Q: The target is an EfeO-type cupredoxin-like domain-containing protein from a Deltaproteobacteria bacterium, possibly just one domain of it: MRRSPRSVFAHLAVAGPRATVSRFGEVYAFSPAFVAVHRDEPTEISFWNLQPDDDHDFMLVGPDAQVLMKILLPALRKTTYVFTFHDEGLFTFYCTMHQPEMSGQILVLPSRSG

The starting binder is a nanobody, numbered sequentially rather than by an antibody scheme: QVQLVESGGGLVQAGGSLRLSCAASGSISGLINSGWYRQAPGKQRELVATIWTDGFIYYADSVKGRFTISRDNAKNTVYLQMNSLKPEDTAVYYCRHKLLRAGGIVSYWGQGTQVTVSS

Folding the sequences together gives this model.
Amino acid sequence: MRRSPRSVFAHLAVAGPRATVSRFGEVYAFSPAFVAVHRDEPTEISFWNLQPDDDHDFMLVGPDAQVLMKILLPALRKTTYVFTFHDEGLFTFYCTMHQPEMSGQILVLPSRSG
Amino acid sequence: QVQLVESGGGLVQAGGSLRLSCAASGSISGLINSGWYRQAPGKQRELVATIWTDGFIYYADSVKGRFTISRDNAKNTVYLQMNSLKPEDTAVYYCRHKLLRAGGIVSYWGQGTQVTVSS
């Protein structure tokens, strides 16, 4: 039986330009903020927090806002998980400390072979 | 509750050395990393160095090669060895620990220790 290909995804938590902090405060984002994966495929998701001093998290929720995953993303650390989605659809993720701007979506597509 | 006490600051001539210490009292269970920050009058506080529990270390560019952060786990103490000091290093130096607690990451700060580097 052949292994399904792993999807590797890297995100960057970034602060907004320093020139805008006085007007908008610190602004953080996941990049990319939109990711597509396939159901029933083990997917490796890597988070790169490149900020030397700011910690984040990754909260993934389902359609009824139930928590599916919460991962701590410490400053200057890479955090990696392997996750398999079993339901198709659009799933929202966010950093609980930096709503709403630090958020995004995962689109779960049908299995590749079907 | 965690309390941090910095020591080792003082007046030193340019080119000299100082060793700062940050002793922790209370439980540091869940420690993620420890860091040194500094703030000169009229300036924003800046990160100087960080040490993670696995030994990974970060230094700001302005201090690389001159400062060394280290940790003695038996004493719950973090050190900053500052060599080749410059007048630009004059600041109040603060220690910080980040700990994982219920509800997320919590920071504890010391009260600071003055470092003055005379030309």
């Amino acid at each position: 039986m052949r292994r399904s290909p792993r999807s590797v995804f890297a995100h960057l938590a970034v602060a907004g330009p320093r020139a805008t902090v006085s007007r908008f405060g610190e602004v953080y984002a996941f990049s990319p903020a939109f990711v597509a994966v396939h159901r029933d495929e083990p997917t490796e998701i890597s988070f790169w927090n490149l900020q030397p001093d700011d910690d984040h998290d990754f909260m993934l929720v389902g359609p009824d806002a139930q928590v599916l995953m919460k991962i701590l993303l410490p400053a200057l650390r890479k955090t990696t998980y392997v996750f398999t989605f079993h339901d198709e659809g659009l799933f929202t993720f966010y950093c609980t400390m930096h709503q709403p701007e630090m958020s995004g979506q995962i689109l779960v597509l049908p299995s590749r072979s079907g | 509750q965690v309390q941090l006490v910095e020591s080792g600051g003082g007046l030193v001539q340019a080119g000299g050395s100082l060793r700062l210490s940050c002793a922790a009292s209370g439980s540091i269970s869940g420690l993620i990393n420890s860091g040194w920050y500094r703030q000169a009058p009229g300036k924003q506080r800046e990160l100087v160095a960080t040490i993670w529990t696995d030994g990974f270390i970060y230094y700001a560019d302005s201090v690389k090669g001159r400062f060394t952060i280290s940790r003695d786990n038996a004493k719950n103490t973090v050190y900053l060895q500052m060599n080749s000091l410059k007048p630009e290093d004059t600041a109040v130096y603060y220690c910080r620990h980040k700990l994982l607690r219920a509800g997320g990451i919590v920071s504890y700060w010391g009260q600071g220790t003055q470092v003055t580097v005379s030309s």

Where do they meet?

A: On the target's loops around Asp53 and Asp55, and on neighbouring strands carrying Leu72, Leu76 and Arg77. The binder's framework Tyr37 hydrogen-bonds to target Asp53, and its Leu47 lies against target Pro52 and Asp53. CDR2 covers target Leu76 and Arg77, while CDR3 reaches the aspartates and Leu72. Every structure and binding effect here is computed, not measured.

Q: In the model, does R96L+I105L tighten or loosen the complex?

A: It loosens it greatly, leaving no reliable pose. In the starting design, our first parent, CDR3's Arg96 forms a salt bridge with target Asp53, and Ile105 rests on target Asp55 and Leu72. Leucine cannot pair with a charge, which may explain the loss.

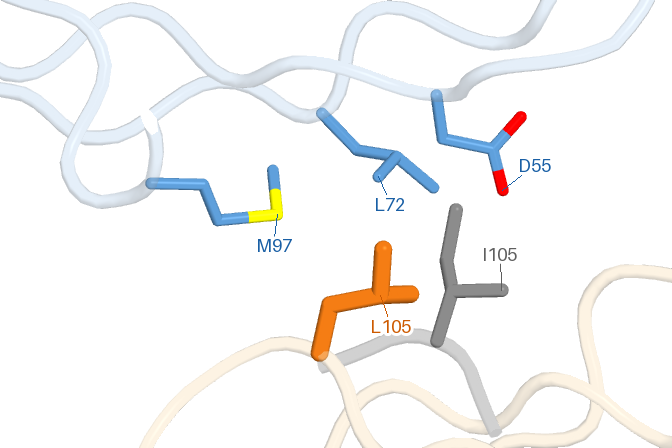
I105L beside target Asp55, Leu72 and Met97, with the old side chain gray, the new orange and target residues blue. Only one of the repeated predictions is pictured each time, with dashes for its possible hydrogen bonds; the text follows the consensus of the predictions, so the two can differ.

Q: Does D54P+I105L compromise recognition?

A: Yes, severely in the prediction, which finds no convincing placement. Proline removes the salt bridge from CDR2's Asp54 to target Arg77 and restricts the backbone. I105L recurs, though, so it could share the blame.

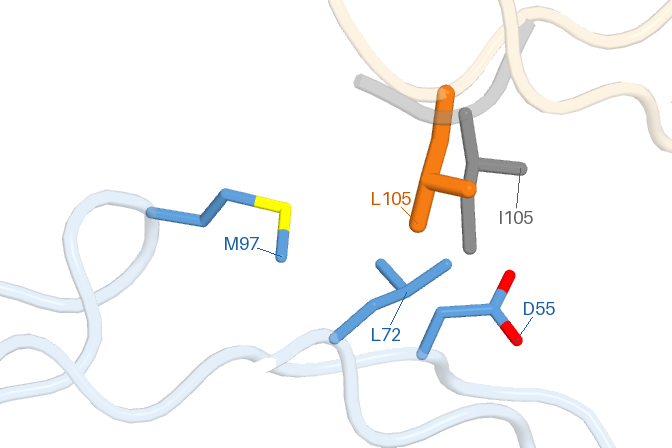
I105L overlaid on the parent's pose, near target Asp55, Leu72 and Met97.

Q: How would binding shift with I32V+D54A+K98D?

A: It is predicted to weaken, and the pose becomes uncertain. CDR1's Ile32 only grazes the target, but Ala54 cannot pair with target Arg77. CDR3's Lys98 bridges target Asp53 and Asp55, which would probably repel an aspartate.

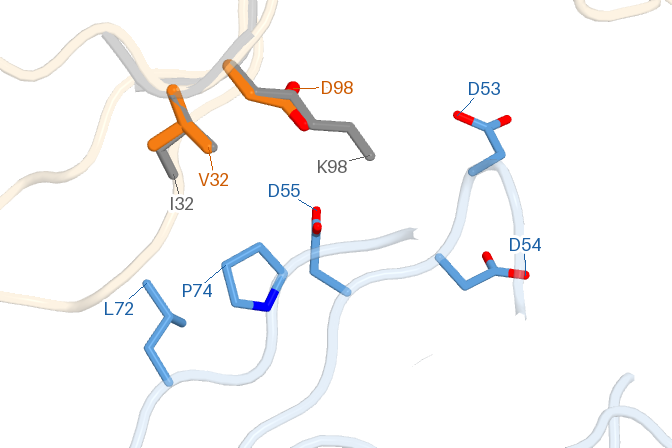
K98D and I32V overlaid on the parent's pose, near target Asp53, Asp55, Leu72 and Pro74.

Q: Is binding preserved with W52F+A102G?

A: Preserved and greatly improved in the model, making this the new parent. CDR2's Phe52 sits against target Leu76 and Arg77 as tryptophan did, and CDR3 position 102 has no lasting contact either way. The contacts don't explain the gain; a smaller ring or more flexible loop might.

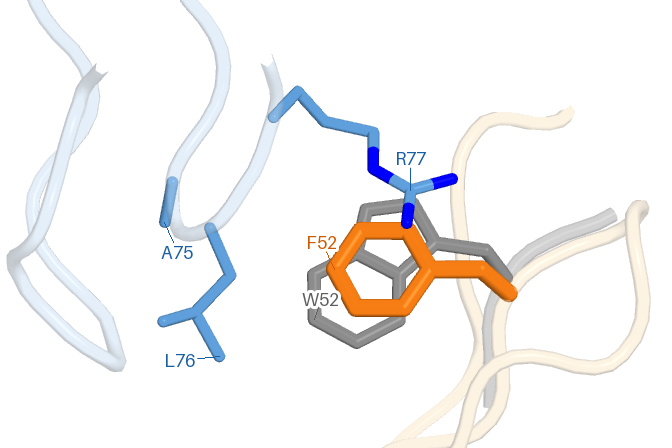
W52F beside target Ala75, Leu76 and Arg77.

Q: Is L100A+G104E+I105Y worse than the parent?

A: No, it is predicted to bind better and becomes the parent. In CDR3, Glu104 adds a salt bridge to target Lys70. Tyr105 keeps isoleucine's contacts with target Asp55 and Pro74, adds His56, Leu72 and Met97, and hydrogen-bonds to the backbone of His56 and Leu73. These gains apparently outweigh Ala100's lighter touch on target Leu72, and Lys98 losing target Asp53 and its packing on Asp55.

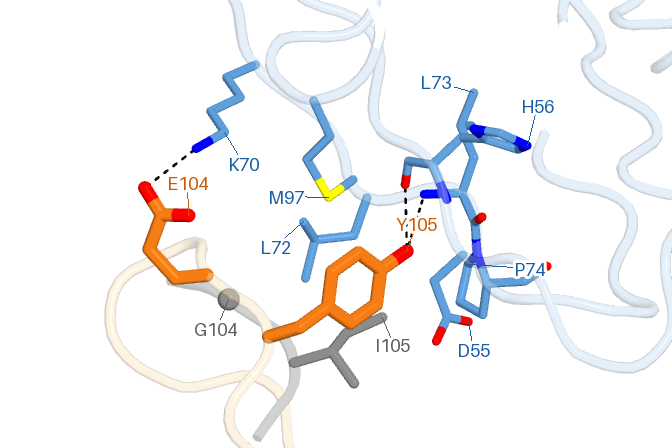
I105Y and G104E among target Asp55, His56, Lys70, Leu72, Leu73, Pro74 and Met97.

Q: Does D54W+E104D+Y105S make the binder stick better?

A: No, predicted binding is far worse, with no dependable pose. Trp54 cannot form the salt bridge to target Arg77, the shorter Asp104 may fall short of target Lys70, and Ser105 lacks the ring that covered so much surface.

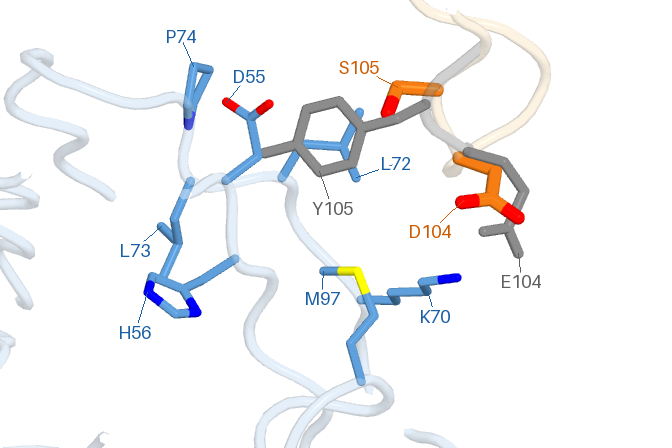
Y105S and E104D overlaid on the parent's pose, near target His56, Lys70 and Leu72.

Q: Does F52W+F56L+A100Y tighten or loosen the modelled complex?

A: It loosens it sharply, and no clear arrangement emerges. CDR2's Phe52 and Phe56 both lean on target Leu76, so resizing them may spoil the fit. Tyr100 also adds bulk near target Leu72.

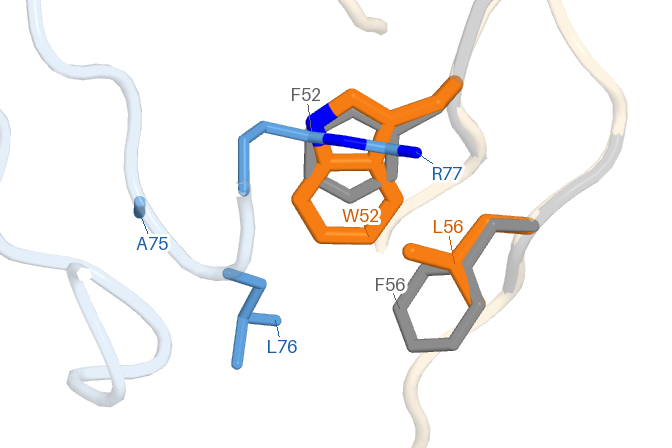
F52W and F56L overlaid on the parent's pose, near target Ala75, Leu76 and Arg77.

Q: Does D54E+Y105F compromise recognition?

A: Yes, predicted recognition declines. Glu54 keeps the charge but only brushes target Arg77, suggesting that length matters. Phe105 still covers target Asp55, Leu72, Pro74 and Met97, but loses His56 and the backbone hydrogen bonds, presumably for want of a hydroxyl.

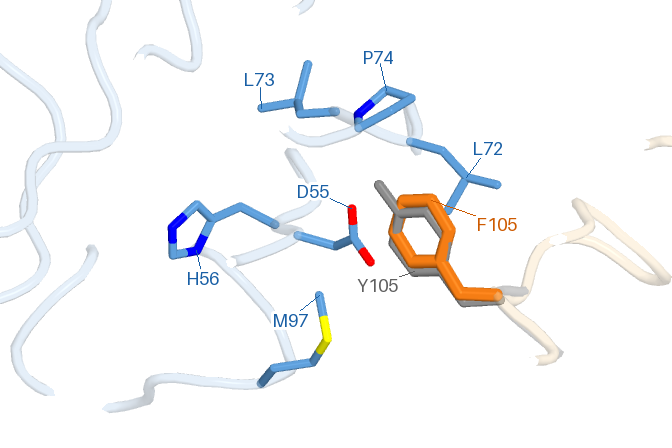
Y105F among target Asp55, His56, Leu72, Leu73, Pro74 and Met97.

Q: How would binding shift with F56E+K98H?

A: It would likely weaken greatly; the model cannot place the binder reliably. Glu56 brings charge to the greasy target Leu76, and the mostly neutral His98 is a poor substitute in lysine's salt bridge to target Asp55.

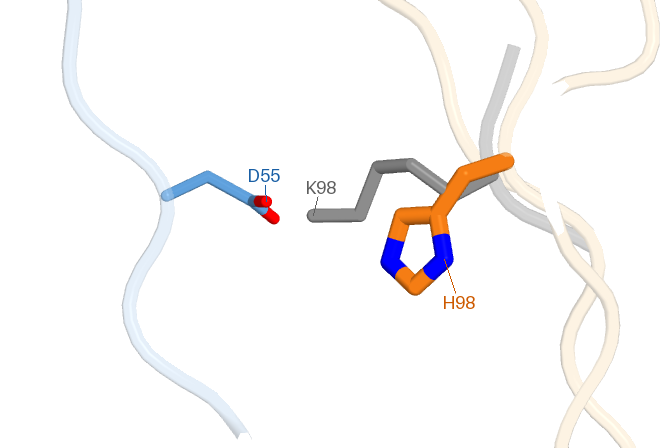
K98H overlaid on the parent's pose, near target Asp55.

Q: Is binding preserved with F56W+K98F?

A: No, it is much reduced in the prediction, without a trustworthy pose. Phe98 has no charge to offer target Asp55, and Trp56 may be too bulky beside target Leu76.

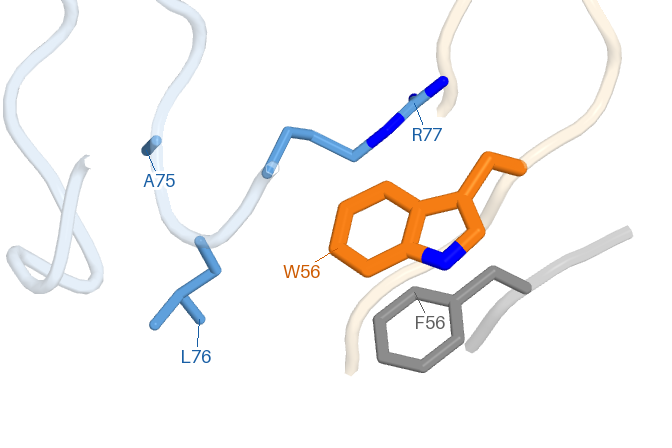
F56W beside target Ala75, Leu76 and Arg77.

Q: Is G103D+E104G+Y105I worse than the parent?

A: Yes, the model rates it worse. CDR3's Asp103 keeps glycine's backbone hydrogen bond to target Lys70 and takes over the salt bridge that Gly104 gives up. Lys98 regains target Asp53. However, Ile105 loses target His56, Met97 and the backbone hydrogen bonds, plausibly the larger cost.

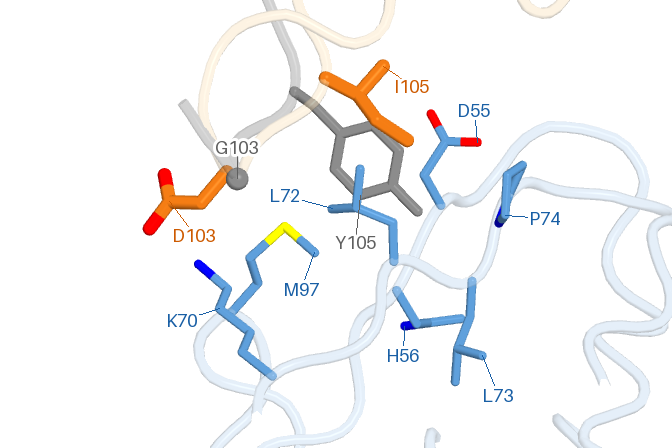
Y105I and G103D near target Asp55, His56, Lys70, Leu72 and Met97.

Q: Does F52L+Y58L+E104M make the binder stick better?

A: No, computed binding drops steeply and the pose is unresolved. Leucines replace the CDR2 rings lying on target Pro52, Leu76 and Arg77, so being hydrophobic may not suffice there. Met104 also forfeits the charge facing target Lys70.

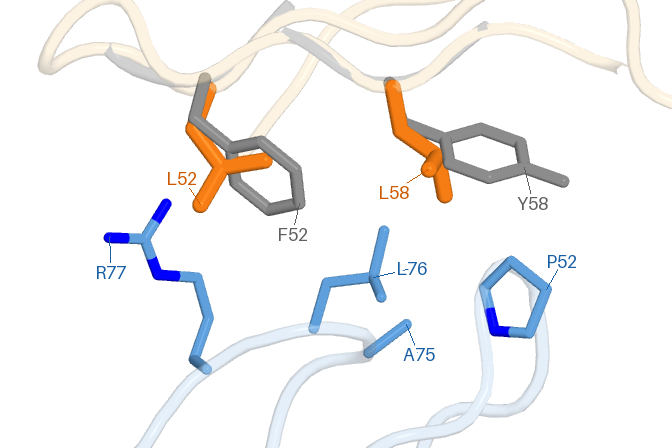
F52L and Y58L overlaid on the parent's pose, near target Pro52, Leu76 and Arg77.

Q: In the model, does K98R+Y105L tighten or loosen the complex?

A: It loosens it greatly. Arg98 keeps the salt bridge to target Asp55 and packs against it too. Leu105 retains only target Asp55 and Leu72, with no hydrogen bonds, making it the likelier cause.

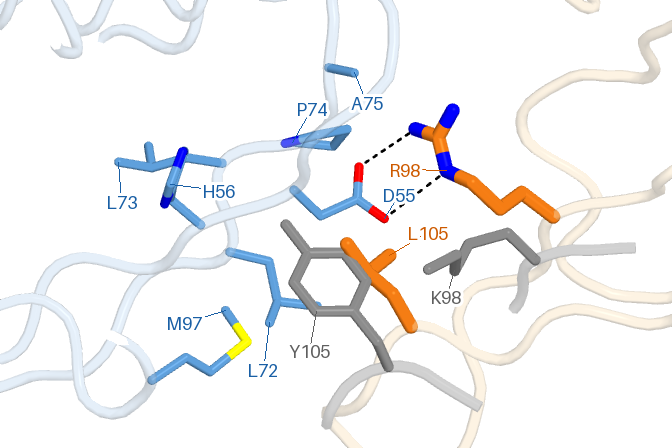
Y105L and K98R near target Asp55, His56, Leu72, Pro74 and Met97.

Q: Does F56W+Y105R compromise recognition?

A: Yes, heavily in the model, which settles on no firm pose. Arg105 is long and can donate hydrogen bonds, but its charge may be unwelcome among target Leu72, Pro74 and Met97. Trp56 again enlarges the ring on target Leu76.

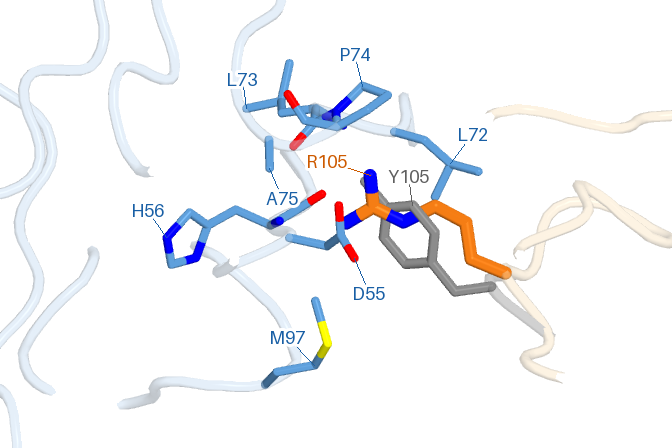
Y105R overlaid on the parent's pose, near target Asp55, Leu72, Pro74 and Met97.

Q: How would binding shift with F52E+K98H?

A: A large weakening is predicted, with the placement in doubt. Glu52 might seem suited to target Arg77, but it removes the ring covering that residue and Leu76. His98 again puts the salt bridge to target Asp55 at risk.

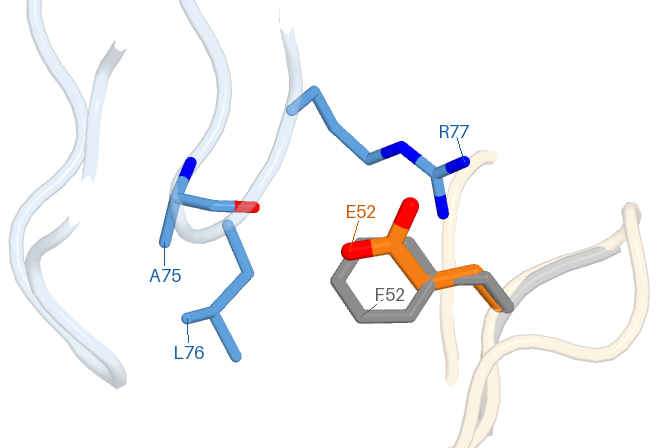
F52E overlaid on the parent's pose, near target Ala75, Leu76 and Arg77.

Q: Is binding preserved with F56S+Y58W?

A: No, predicted binding falls sharply, and no credible pose remains. Ser56 is probably too small to cover target Leu76, while Trp58 may not fit where tyrosine lay against target Pro52 and Leu76.

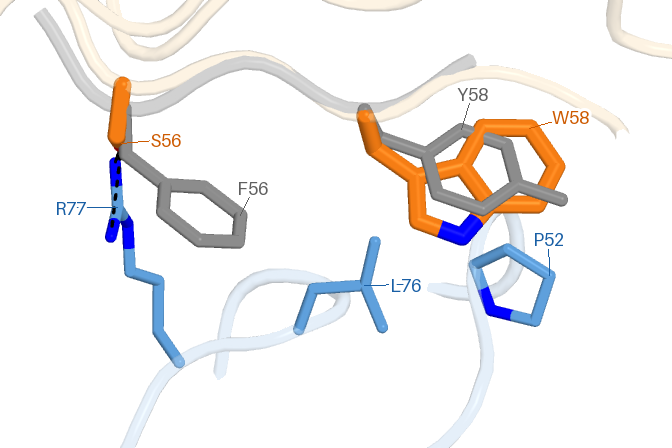
Y58W and F56S beside target Pro52, Leu76 and Arg77.

Q: Is R96K+Y105V worse than the parent?

A: Yes, far worse in the prediction. Lys96 stays positive but hardly reaches target Asp53, losing arginine's salt bridge. Val105 keeps only target Asp55 and Leu72. Lys98 recovers its bonds to target Asp53, apparently without making up the difference.

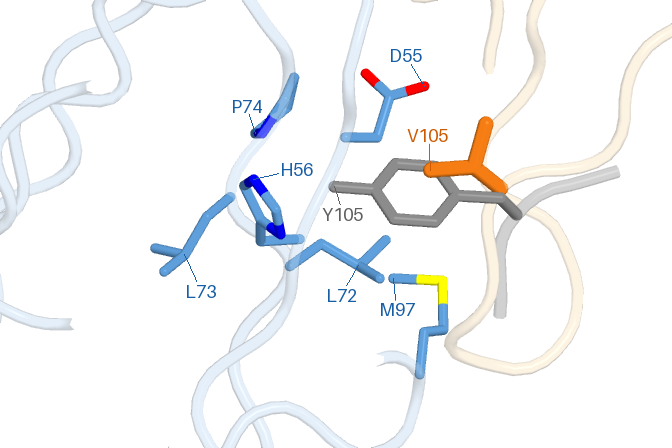
Y105V among target Asp55, His56, Leu72, Leu73, Pro74 and Met97.

Q: Does F52W+G103E make the binder stick better?

A: No, modelled binding is much worse. Trp52 adds target Ala75 to Leu76 and Arg77, while Glu103 keeps the backbone hydrogen bond to target Lys70 and packs against it. The contacts don't explain the drop, though it agrees with the earlier gain when Phe52 arrived.

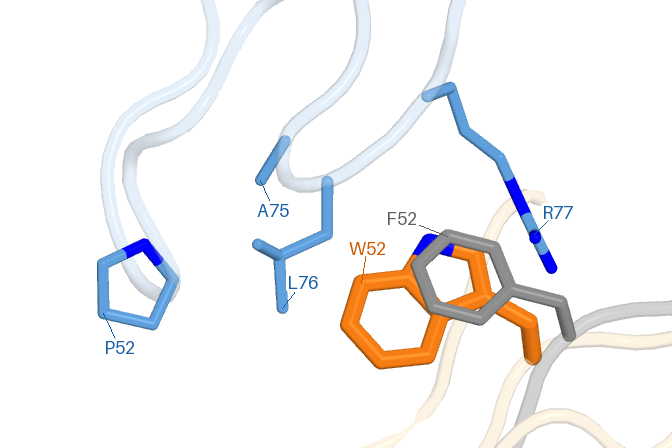
F52W beside target Pro52, Ala75, Leu76 and Arg77.

Q: Does N33S+G103D tighten or loosen the modelled complex?

A: It tightens it, and this design becomes the parent. CDR1 position 33 has no steady contact before or after. Asp103 keeps the backbone hydrogen bond to target Lys70 and adds packing, here without a salt bridge, and Lys98 packs on target Asp55 again. Neither mutation can be credited alone.

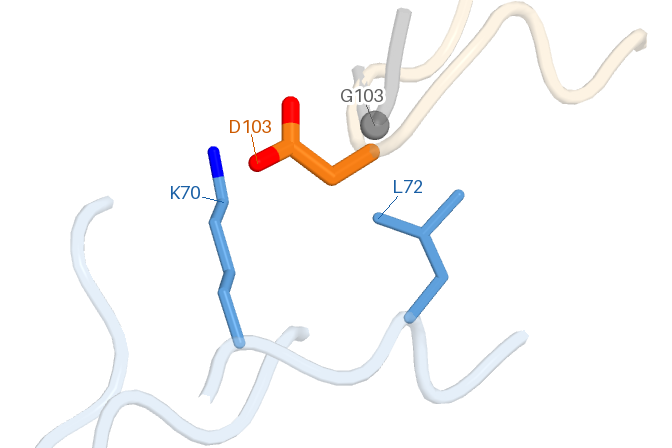
G103D beside target Lys70 and Leu72.

Q: Which design is best overall?

A: That last one, which carries N33S+W52F+L100A+A102G+G103D+G104E+I105Y. It is predicted to bind far better than the start, with a confidently modelled interface: QVQLVESGGGLVQAGGSLRLSCAASGSISGLISSGWYRQAPGKQRELVATIFTDGFIYYADSVKGRFTISRDNAKNTVYLQMNSLKPEDTAVYYCRHKLARGDEYVSYWGQGTQVTVSS

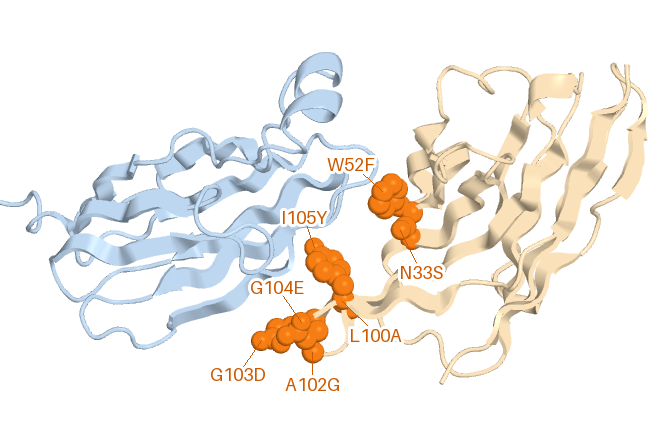
The final complex, with the target pale blue, the binder pale orange and side chains that differ from the start as orange spheres.

Q: What does this target want from a binder?

A: The predictions favor well-placed charges around aromatic packing. On the binder, that means Arg96 and framework Tyr37 for target Asp53, a positive residue at 98 for target Asp55, Asp54 for target Arg77, and Glu104, with Asp103 alongside, for target Lys70.

They also favor the binder's Phe52, Phe56 and Tyr58 around target Leu76, with Leu47 on target Pro52 and Ile32 on target Pro74. Tyrosine suits position 105, where it offers both broad packing and hydrogen bonds to the target's backbone.

They disfavor replacing Tyr105, resizing the CDR2 rings or removing the paired charges, and even same-charge swaps at binder positions 54 and 96 lose their salt bridges. Because every design changes several residues together, these preferences are inferences about individual positions.